Researcher: One phenylalanine stands out on this target, an rRNA methyltransferase from unclassified Flavobacteriaceae. It sits on a helix, in the middle of the site where a two-helix minibinder is modelled to dock.
Target sequence: MIMKTISSVNNSTIKAITGLIQKASLRKKSDVFVVEGKRELQLAYRGGFTIDTVFCCPTLFESTTVETWSAQNLGTKNIVLVTEDVYKKISYRNKTEGIISLVKKKAFDLDSIVFKNVNPLILVIENIEKPGNIGAMLRTADASNIDCLLVAEPKTDIYNPNVIRSSVGGFFTVPIGVASNEDIIEFLKQNQIATYAASLQKSISYEKIDFSAPTAVIVGTEATGLSEFWTRESKSNIKIPMLGTLDSMNVSVAAAILLFEATRQRDFYRDIKGI
Starting binder, 63 residues: MADFFDDNDSRAIRAYLRRIYLDFRGRGDPERFERYRRYFLFLRRFFRDFFRFLREDDDDRRR

Backbone model:
Amino acid sequence: MIMKTISSVNNSTIKAITGLIQKASLRKKSDVFVVEGKRELQLAYRGGFTIDTVFCCPTLFESTTVETWSAQNLGTKNIVLVTEDVYKKISYRNKTEGIISLVKKKAFDLDSIVFKNVNPLILVIENIEKPGNIGAMLRTADASNIDCLLVAEPKTDIYNPNVIRSSVGGFFTVPIGVASNEDIIEFLKQNQIATYAASLQKSISYEKIDFSAPTAVIVGTEATGLSEFWTRESKSNIKIPMLGTLDSMNVSVAAAILLFEATRQRDFYRDIKGI
Amino acid sequence: MADFFDDNDSRAIRAYLRRIYLDFRGRGDPERFERYRRYFLFLRRFFRDFFRFLREDDDDRRR
């Protein structure tokens, strides 16, 4: 078997991969993004993503035949071998498995979203800046089996490797939509979905809200909160009462409490992973 | 679970878990109570791992 091997860290392909890992501007321009790890790539393939090019470091990759493994698990034989020094340059995870790939982006059109629950449950995120919080909310969305996560700002860098890593596979399993605030609210209204904005101003405590009906929960950055668009357009502003000496809460914690409360109200037998 | 994150995050989650537990305890149906107990234990594990994740993310940014 004869495959190309890249042994120079100065190779243009290697520089392109490191650019995608390090620079948001390059990620935004590209039609591919970087995914590292066997499990993550398998989830991407199963989630309908197209695996473009697989980079494998043979000394770190534990499978006997990477070409066969990739064909069976990722639907591609497009393999490029890399030396260990090259792999270390392009790796972004602490635990190395010797496999990393370019994966084609999806359009994330609202029209492609299909609701799996009779009463949809949706999380909308607006201007969430920390990749770890976006990833944590995707992990929660997966665990609570919501219908979709909607990103209410086209500029949000959801293909950041730290978002993907932090989601623990949720990036590939949760249906995602990306659109403007206006398109998202129209989509929600057309589907008879009530919106609840997580905001401290003029808000009702969350436990008083009936989340068993079709529901979208809207969360925004902790620093400035949700834009006036969402607090004006939502059916209600909601809060999680704070019992401590500080008035703030991490947005991913707030989202988790709200989504699991909605799941609790909807009958604890929903497909909550791990039960 | 108590000491991994910001005090407010920890208090909010503990308050939520306590509310869920008290709601279960007051029901009186043994089969429903056992299902709720399993759900409560699932939530405790989920939030424990969630706290660990948030701490690791914060440590990564210190680099």
């Amino acid at each position: 078997m004869i495959m190309k091997t890249i042994s120079s860290v100065n190779n243009s392909t290697i520089k392109a991969i490191t650019g995608l890992i390090q620079k948001a501007s390059l990620r935004k321009k590209s039609d591919v993004f970087v995914v590292e790890g066997k499990r993550e790539l398998q989830l991407a393939y199963r989630g309908g993503f197209t695996i473009d090019t697989v980079f494998c470091c043979p000394t770190l990759f534990e499978s006997t035949t990477v070409e066969t493994w990739s064909a069976q698990n990722l639907g591609t034989k497009n393999i490029v071998l890399v030396t260990e020094d090259v792999y270390k340059k392009i790796s972004y995870r602490n635990k190395t498995e010797g496999i990393i790939s370019l994966v084609k982006k999806k359009a994330f059109d609202l029209d492609s979203i299909v609701f799996k629950n009779v009463n949809p449950l949706i999380l909308v995120i607006e201007n969430i800046e920390k990749p770890g919080n976006i990833g944590a909310m995707l992990r929660t969305a997966d665990a609570s089996n919501i219908d979709c996560l909607l990103v209410a700002e086209p500029k949000t860098d959801i293909y950041n490797p730290n978002v993907i890593r932090s989601s623990v596979g949720g990036f590939f399993t949760v249906p995602i939509g990306v659109a403007s605030n206006e398109d998202i609210i129209e989509f929600l209204k057309q589907n008879q979905i009530a919106t609840y904005a997580a905001s401290l101003q003029k808000s009702i405590s969350y436990e008083k809200i009936d989340f068993s009906a079709p529901t979208a929960v809207i969360v925004g950055t902790e620093a400035t909160g949700l834009s006036e668009f969402w607090t004006r357009e939502s059916k209600s502003n909601i809060k999680i009462p704070m019992l401590g000496t500080l008035d703030s809460m991490n947005v991913s914690v707030a989202a988790a409490i709200l989504l699991f409360e909605a799941t609790r109200q909807r009958d604890f037998y929903r497909d909550i992973k791990g039960i | 679970m108590a000491d991994f994150f910001d005090d407010n995050d920890s208090r909010a989650i503990r308050a939520y878990l306590r509310r869920i537990y008290l709601d279960f305890r007051g029901r009186g149906d043994p089969e429903r109570f056992e299902r709720y107990r399993r759900y409560f234990l699932f939530l405790r594990r989920f939030f424990r791992d969630f706290f660990r994740f948030l701490r690791e993310d914060d440590d990564d940014r210190r680099r």
The residue is the target's Phe260. What meets it?

Modeller: Four side chains from the binder's second helix: Tyr39, Phe42, Leu43 and Phe46. Nearby, the first helix faces the target's Glu261 and Arg264. Structures and outcomes alike are computed here, and no experiment has tested them. The incumbent is the best design so far, and an edit is carried forward only if it is predicted to do better.

Researcher: Start with F50D. The binder's Phe50, on helix 2, packs against the target's Ala136, Ser252 and Val253. Is the variant a stronger binder?

Modeller: No, it is predicted to be weaker, so the incumbent stays. The model finds no reliable placement for the variant, which leaves no new contacts to read. A likely reason is that a small charged side chain is a poor substitute for an aromatic ring beside alanine and valine.

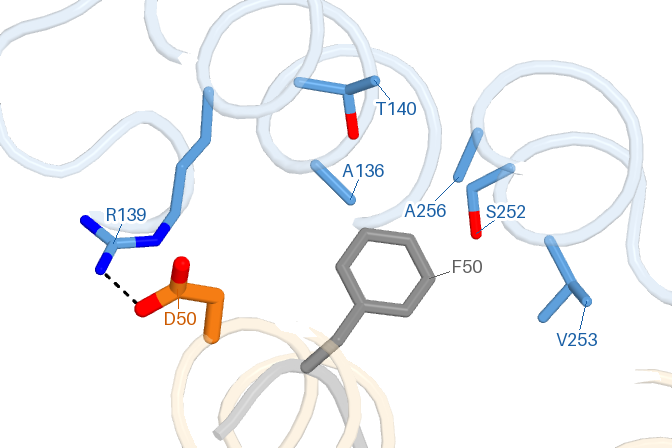
Close-up of F50D, with the old side chain in gray, the new one in orange and the target's Ala136, Arg139, Thr140, Ser252, Val253 and Ala256 in blue. Each close-up shows one of several predicted models, with close polar atoms joined by dashes; the text goes by what most predictions agree on, which may be fewer bonds.

Researcher: Next, Y16L + Y39H. Tyr16, on helix 1, packs on the target's Tyr206, Ile257 and Glu261 and hydrogen-bonds to Glu261. Tyr39, on helix 2, hydrogen-bonds to the backbone of Phe260 and packs on Arg264, Phe268 and Ile272. Which describes the variant better, a stronger binder than the incumbent or a weaker one?

Modeller: A much weaker one, by prediction, and the incumbent stays. No trustworthy pose comes back. Leucine has neither the ring nor the hydroxyl of Tyr16, and histidine is smaller than Tyr39, so both sites probably lose contact. The step can't say which loss matters more.

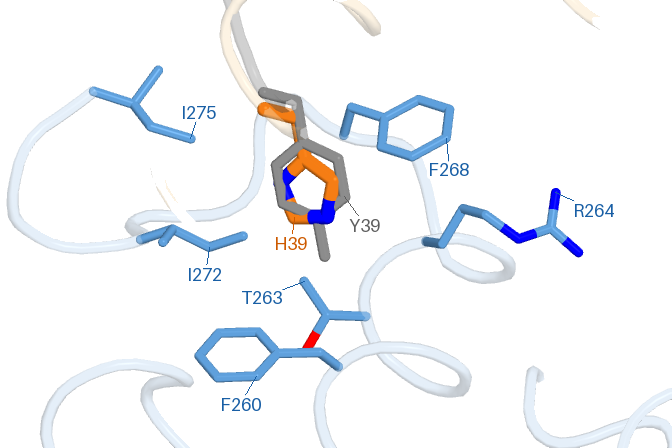
Close-up of Y39H, the variant laid onto the earlier design's pose, with the target's Phe260, Thr263, Arg264, Phe268, Ile272 and Ile275.

Researcher: Now R19V + F50M + F53A. Arg19, on helix 1, hydrogen-bonds to the target's Tyr206 and forms a salt bridge with Glu261, though Arg264 brings a like charge close. Phe50 has the packing already described, and Phe53, further along helix 2, packs on Ser166. Does the variant still hold onto the target as well as before?

Modeller: No, it is expected to hold on less well, and the incumbent stays. The pose is again too uncertain to read. Valine can't form Arg19's salt bridge, and both phenylalanines give way to side chains without a ring. Any of the three edits could be responsible.

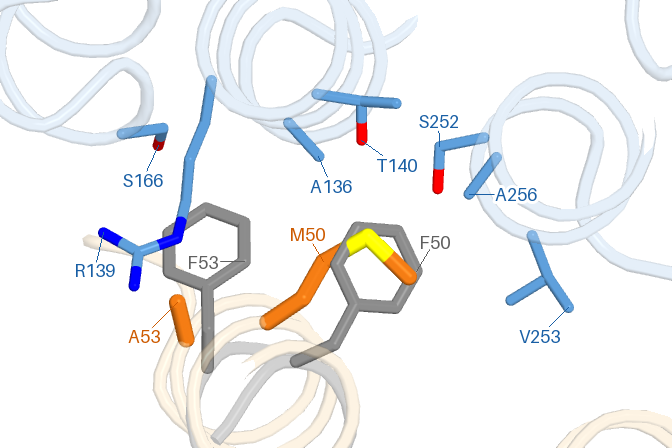
Close-up of F50M and F53A with the target's Ala136, Arg139, Thr140, Ser166, Ser252, Val253 and Ala256.

Researcher: Back to position 16, with Y16W + D57Y. Tyr16 still has its packing and its hydrogen bonds to Glu261, while Asp57, late in helix 2, only grazes the target's Gly132 and Arg165. Do these edits impair binding?

Modeller: Yes, the predicted binding is badly impaired, and the incumbent stays. The model commits to no pose. Tryptophan is bulkier than tyrosine and may not fit the same space, but D57Y also removes a negative charge near Arg165, so the blame is shared.

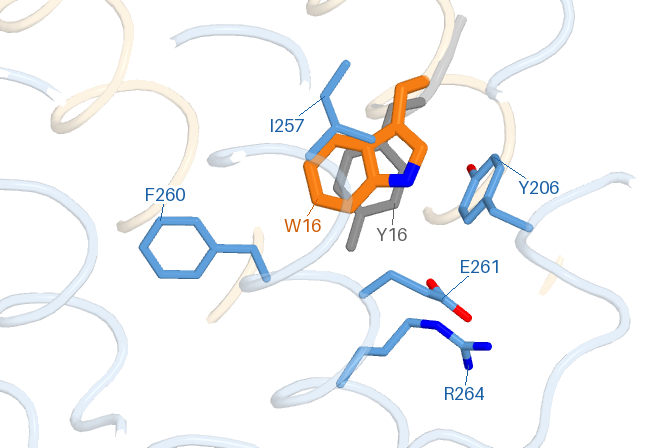
Close-up of Y16W with the target's Tyr206, Ile257, Phe260, Glu261 and Arg264.

Researcher: A single edit at the tail, R61E. Arg61 lies in the loop after helix 2 and has no steady contact with the target. Is this a stronger binder?

Modeller: No, it is predicted to bind about as well, so the incumbent stays. Glu61 now packs on the target's Asn162 and hydrogen-bonds to it, and Phe50 also reaches Ala256. One polar contact at the rim probably adds little.

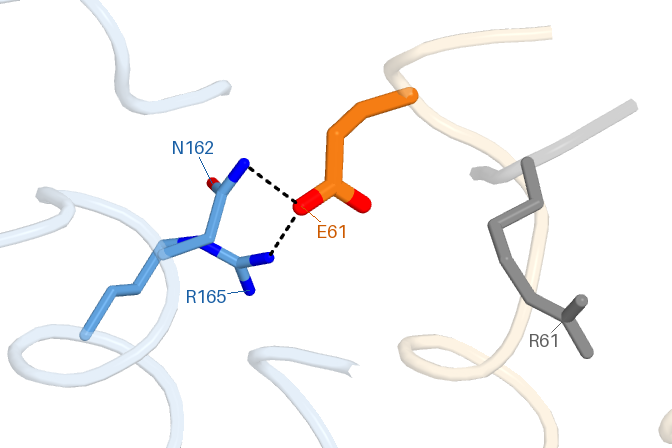
Close-up of R61E, the old binder laid onto the new pose, with the target's Asn162 and Arg165.

Researcher: Then D23R + R25L + R32Y. Asp23, near the end of helix 1, forms a salt bridge with the target's Arg264. Arg25 and Arg32 touch nothing steadily. Stronger than the incumbent, or weaker?

Modeller: Weaker, by prediction, and the incumbent stays. Arg23 now lies against Arg264, like charge facing like charge. Leu25 finds no partner and Tyr32 only skims Tyr269. Elsewhere, Arg19 loses its salt bridge with Glu261 and Asn8 its packing on Met242, while Asp3 gains contacts with Lys130 and Asn250 but nears the like-charged Glu222. Trading attraction for repulsion at Arg264 is the likeliest cause.

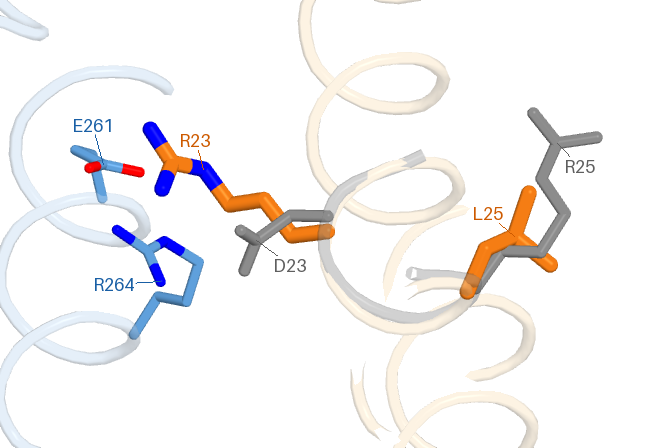
Close-up of D23R and R25L with the target's Glu261 and Arg264.

Researcher: R11K + L43F puts a larger side chain next to Phe260. Arg11, on helix 1, packs on the target's Gly244, and Leu43, on helix 2, packs on Phe260. Does the variant hold on as well as before?

Modeller: No, it is predicted to hold on far less well, and the incumbent stays. No dependable pose emerges. R11K keeps the positive charge, so the extra bulk of Phe43 in a crowded spot is the easier suspect, but the two edits aren't separated.

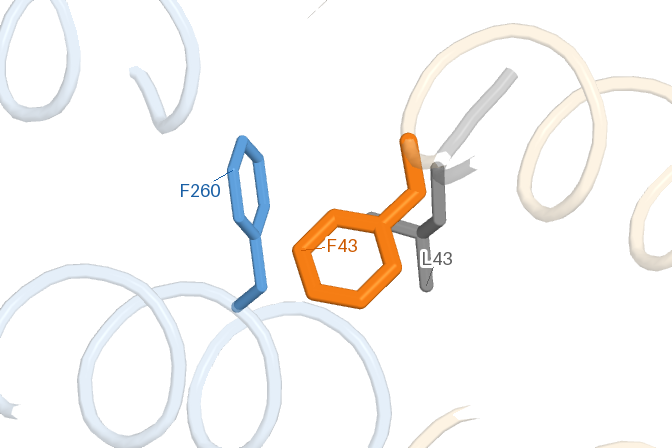
Close-up of L43F with the target's Phe260.

Researcher: Y16F removes only a hydroxyl. Tyr16 uses it to hydrogen-bond to Glu261, both side chain and backbone, while its ring packs on Tyr206, Ile257 and Glu261. Does the edit impair binding?

Modeller: No, it is predicted to improve it, and Y16F becomes the incumbent. Phe16 keeps all the packing and adds Phe260, at the cost of the hydrogen bonds. This was the only edit, so the gain belongs to it. The ring's contacts with greasy neighbors probably count for more here than the polar ones.

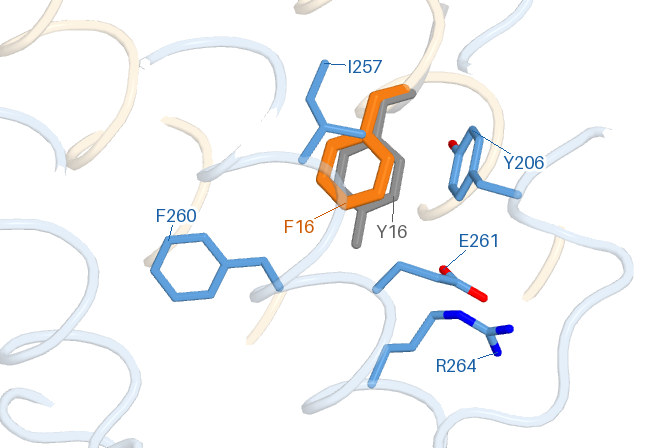
Close-up of Y16F with the target's Tyr206, Ile257, Phe260, Glu261 and Arg264.

Researcher: On that new incumbent, I20F + D23E + R32Y. Ile20, on helix 1, packs on the target's Arg264, Asp23 forms a salt bridge with the same arginine, and Arg32 has no steady contact. Is this a stronger binder?

Modeller: No, much weaker by prediction, and the incumbent stays. The pose can't be trusted. Glu23 keeps the negative charge, so lost charge doesn't explain the drop. The added size at positions 20 and 23 might, but nothing here proves it.

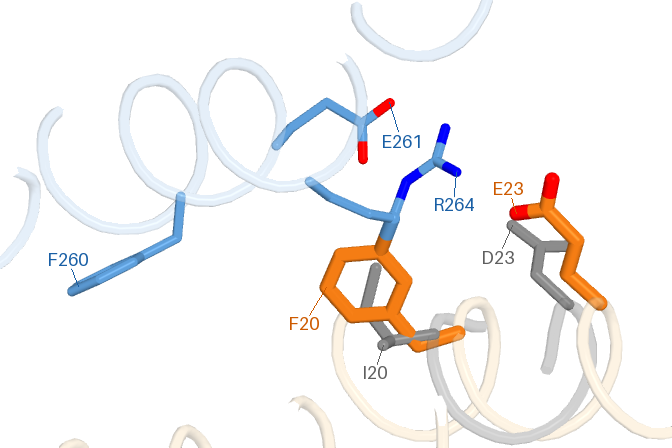
Close-up of I20F and D23E with the target's Phe260, Glu261 and Arg264.

Researcher: N8A + R27E. Asn8, early in helix 1, hydrogen-bonds to the backbone of the target's Ser248. Arg27, in the loop between the helices, sits near the like-charged Arg264. Stronger or weaker?

Modeller: Stronger, by prediction, and both edits join the incumbent. Ala8 makes only light contact with Met242 and Ser248, and Glu27 touches nothing steadily. Removing a positive charge near Arg264 is a plausible source of the gain, though the pair isn't split.

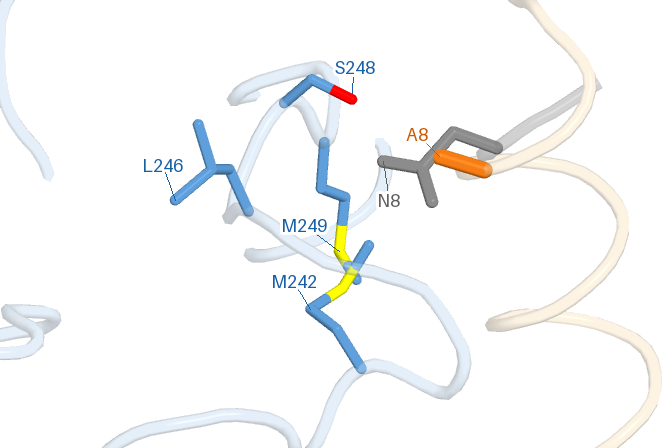
Close-up of N8A with the target's Met242, Leu246, Ser248 and Met249.

Researcher: R19K + F46P + F53L. Arg19 still bonds to Tyr206 and Glu261. Phe46, in the middle of helix 2, packs on the target's Thr140, Ala143 and Phe260, and Phe53 now packs on Val168. Does the variant hold on as well?

Modeller: No, it is predicted to hold on far less well, and the incumbent stays. There is no reliable pose. Proline disrupts helices and F46P also removes a ring from beside Phe260, which makes it the likeliest culprit, but the other two edits can't be cleared.

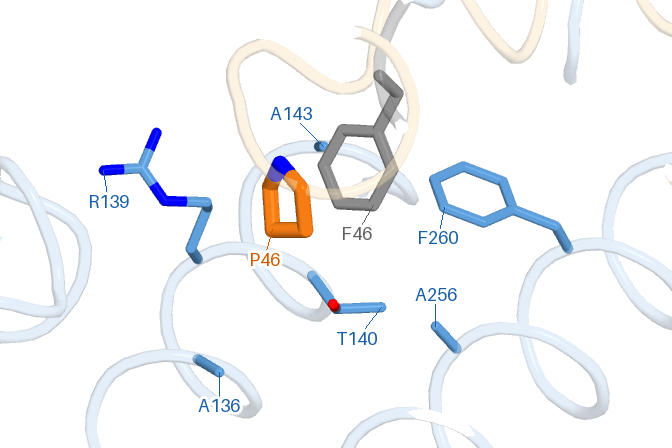
Close-up of F46P, the variant laid onto the earlier design's pose, with the target's Ala136, Arg139, Thr140, Ala143, Ala256 and Phe260.

Researcher: Y39S + F53S takes two rings off helix 2. Tyr39 hydrogen-bonds to the backbone of Phe260 and packs on Arg264 and Tyr269; Phe53 packs on Val168. Is binding impaired?

Modeller: No, the predicted binding is left about intact, and the incumbent stays. Ser39 packs on Phe268, and Ser53 just brushes Arg139. Ile20, Arg35 and Tyr36 all gain contact with Phe268, which may make up for the missing rings.

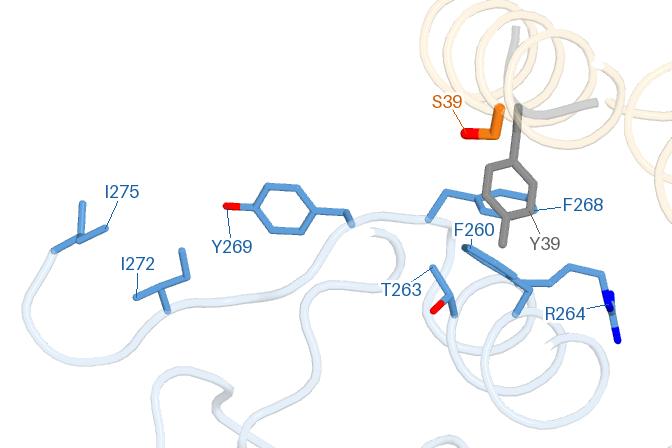
Close-up of Y39S with the target's Phe260, Thr263, Arg264, Phe268, Tyr269, Ile272 and Ile275.

Researcher: F16Y + D23R + R61D puts the tyrosine back. Phe16 packs on Tyr206, Ile257, Phe260 and Glu261, Asp23 pairs with Arg264, and Arg61 packs on Pro131 and Asn162. Is it a stronger binder?

Modeller: No, a weaker one by prediction, and the incumbent stays. Tyr16 regains its hydrogen bonds to Glu261 but loses Phe260. Arg23 again crowds Arg264 with like charge, and Arg19 loses its salt bridge with Glu261. Asp61 keeps its packing and adds a hydrogen bond to Asn162. The repulsion at Arg264 and the lost Phe260 contact both fit the decline.

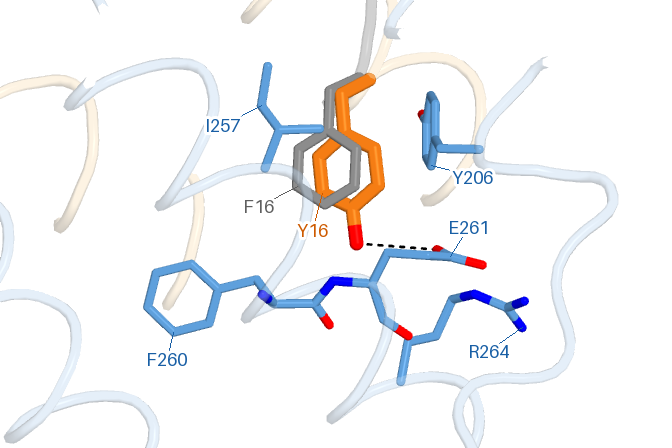
Close-up of F16Y with the target's Tyr206, Ile257, Phe260, Glu261 and Arg264.

Researcher: F4Y + R38P + D60F. Phe4, in the leading loop, lightly touches Asn133 and Asn250. Arg38, on helix 2, packs on Ile275 and hydrogen-bonds to its backbone. Asp60, in the tail, hydrogen-bonds to Asn94 and forms a salt bridge with Arg165. Which is it, stronger or weaker?

Modeller: Weaker, by prediction, and the incumbent stays. Tyr4 and Pro38 have no steady contacts, and Phe60 packs on Asn162 and Arg165 without the salt bridge. Arg19 does gain packing on Tyr206. The lost polar bonds at 38 and 60 probably contribute, in shares unknown.

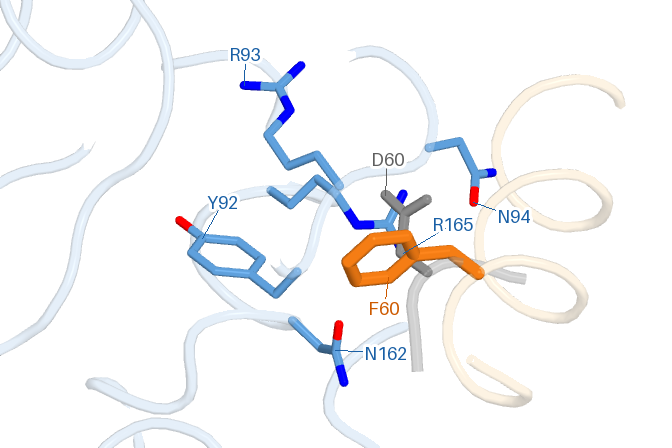
Close-up of D60F with the target's Tyr92, Arg93, Asn94, Asn162 and Arg165.

Researcher: A2R + D7E, at the front end. Neither Ala2, in the leading loop, nor Asp7, at the start of helix 1, has a steady contact. Does the variant hold on as well as before?

Modeller: Yes, and better, by prediction. Both edits join the incumbent. Arg2 packs on Ser248 and Met249 and hydrogen-bonds to Ser248, while its backbone pairs with Met249 and Val251. Met1 now packs on Ala198, Val251 and Ala254. Glu7 still touches nothing. The new contacts suggest that the longer, polar Arg2 helps, although D7E came with it.

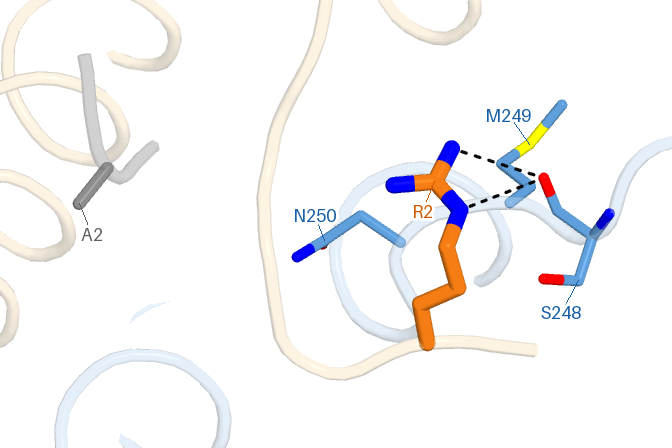
Close-up of A2R, the old binder laid onto the new pose, with the target's Ser248, Met249 and Asn250.

Researcher: F53Q by itself. Phe53 currently packs on Gly132 and Ser166. Does the edit impair binding?

Modeller: No, the predicted binding is about the same, and the incumbent stays. Gln53 packs on Ser166 and hydrogen-bonds to Arg139. Arg35 gains a salt bridge with Asp267, and Tyr39 packs on Phe260 and Ile275. A polar side chain seems to suit this edge about as well as a ring.

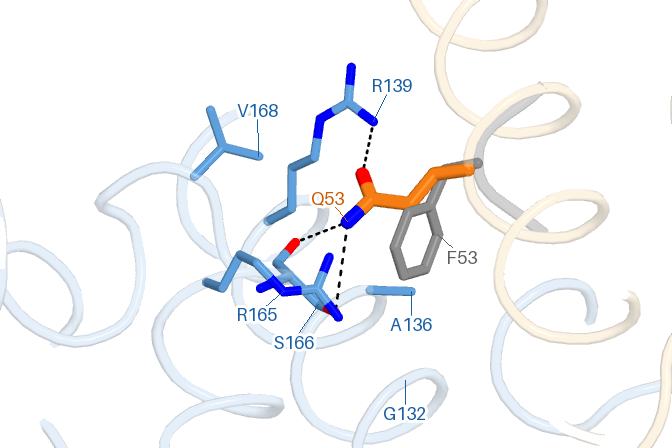
Close-up of F53Q with the target's Gly132, Ala136, Arg139, Arg165, Ser166 and Val168.

Researcher: The same edit in company: I13V + D23H + F53Q. Ile13, on helix 1, packs on Val253 and Ile257, Asp23 pairs with Arg264, and Phe53 is as before. Is this a stronger binder?

Modeller: Yes, stronger by prediction, and all three edits join the incumbent. Val13 touches Val253 and Ile257 only lightly, His23 packs on Arg264, and Gln53 packs on Arg139. Tyr36 now reaches Arg264 and Tyr39 reaches Phe260, but Arg19 loses its salt bridge with Glu261. F53Q alone made no difference, so the gain probably needs I13V, D23H or the combination. The contacts don't settle which.

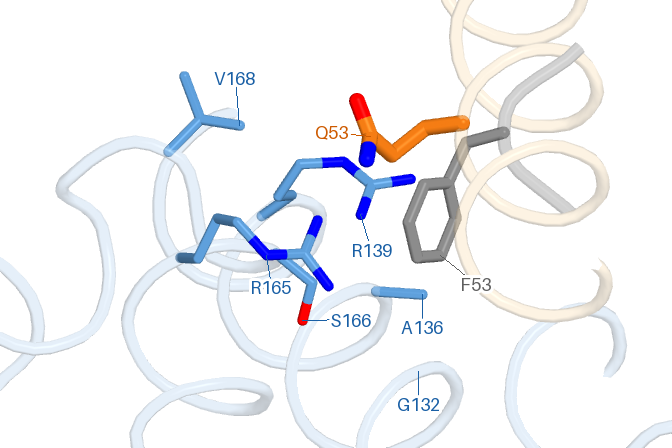
Close-up of F53Q, made together with I13V and D23H, with the target's Gly132, Ala136, Arg139, Arg165, Ser166 and Val168.

Researcher: So which design comes out on top?

Modeller: This one, predicted to bind far better than the start. It carries A2R, D7E, N8A, I13V, Y16F, D23H, R27E and F53Q.
Final design: MRDFFDEADSRAVRAFLRRIYLHFRGEGDPERFERYRRYFLFLRRFFRDFFRQLREDDDDRRR

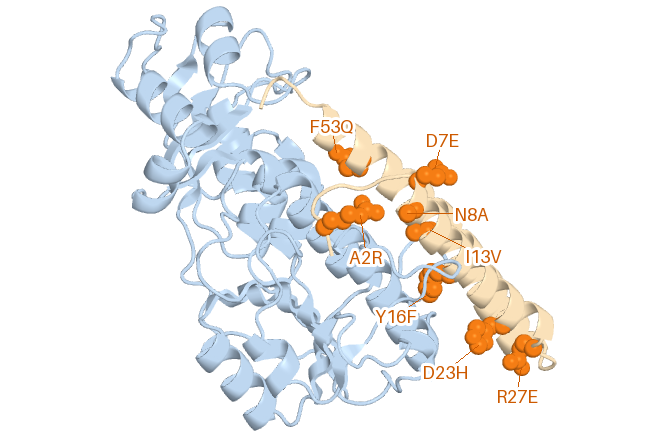
The whole final complex, target in pale blue and binder in pale orange, with the side chains that differ from the start shown as orange spheres.

Researcher: What does this target want from a binder?

Modeller: The predictions favor a greasy, mostly aromatic core around Phe260. In the final model, Phe16, Tyr39, Phe42, Leu43, Phe46 and Phe47 all pack on it. Position 16 has the clearest preference: phenylalanine beats tyrosine in a direct swap, and leucine and tryptophan each appear in much weaker pairs. Position 50 wants its phenylalanine beside Ala136 and Val253, since aspartate alone weakens the prediction. Leucine looks safer than phenylalanine at 43, though that rests on a paired step.

Near Arg264, avoid adding positive charge. Arginine at 23 sits in two weaker variants, while histidine there belongs to the best design. The negative charge of Asp23 isn't essential, then, and glutamate did poorly in company.

At the edges, polar side chains serve well: Arg2 at Ser248, Arg38 at Ile275, and Asp57 and Asp60 at Arg165. Position 53 accepts glutamine, and 61 accepts glutamate. Position 39 stays open, because serine was tolerated alongside F53S while histidine appeared in a much weaker pair. Proline within helix 2 is best avoided, as both variants carrying one were predicted to be weaker, though never with proline as the only edit.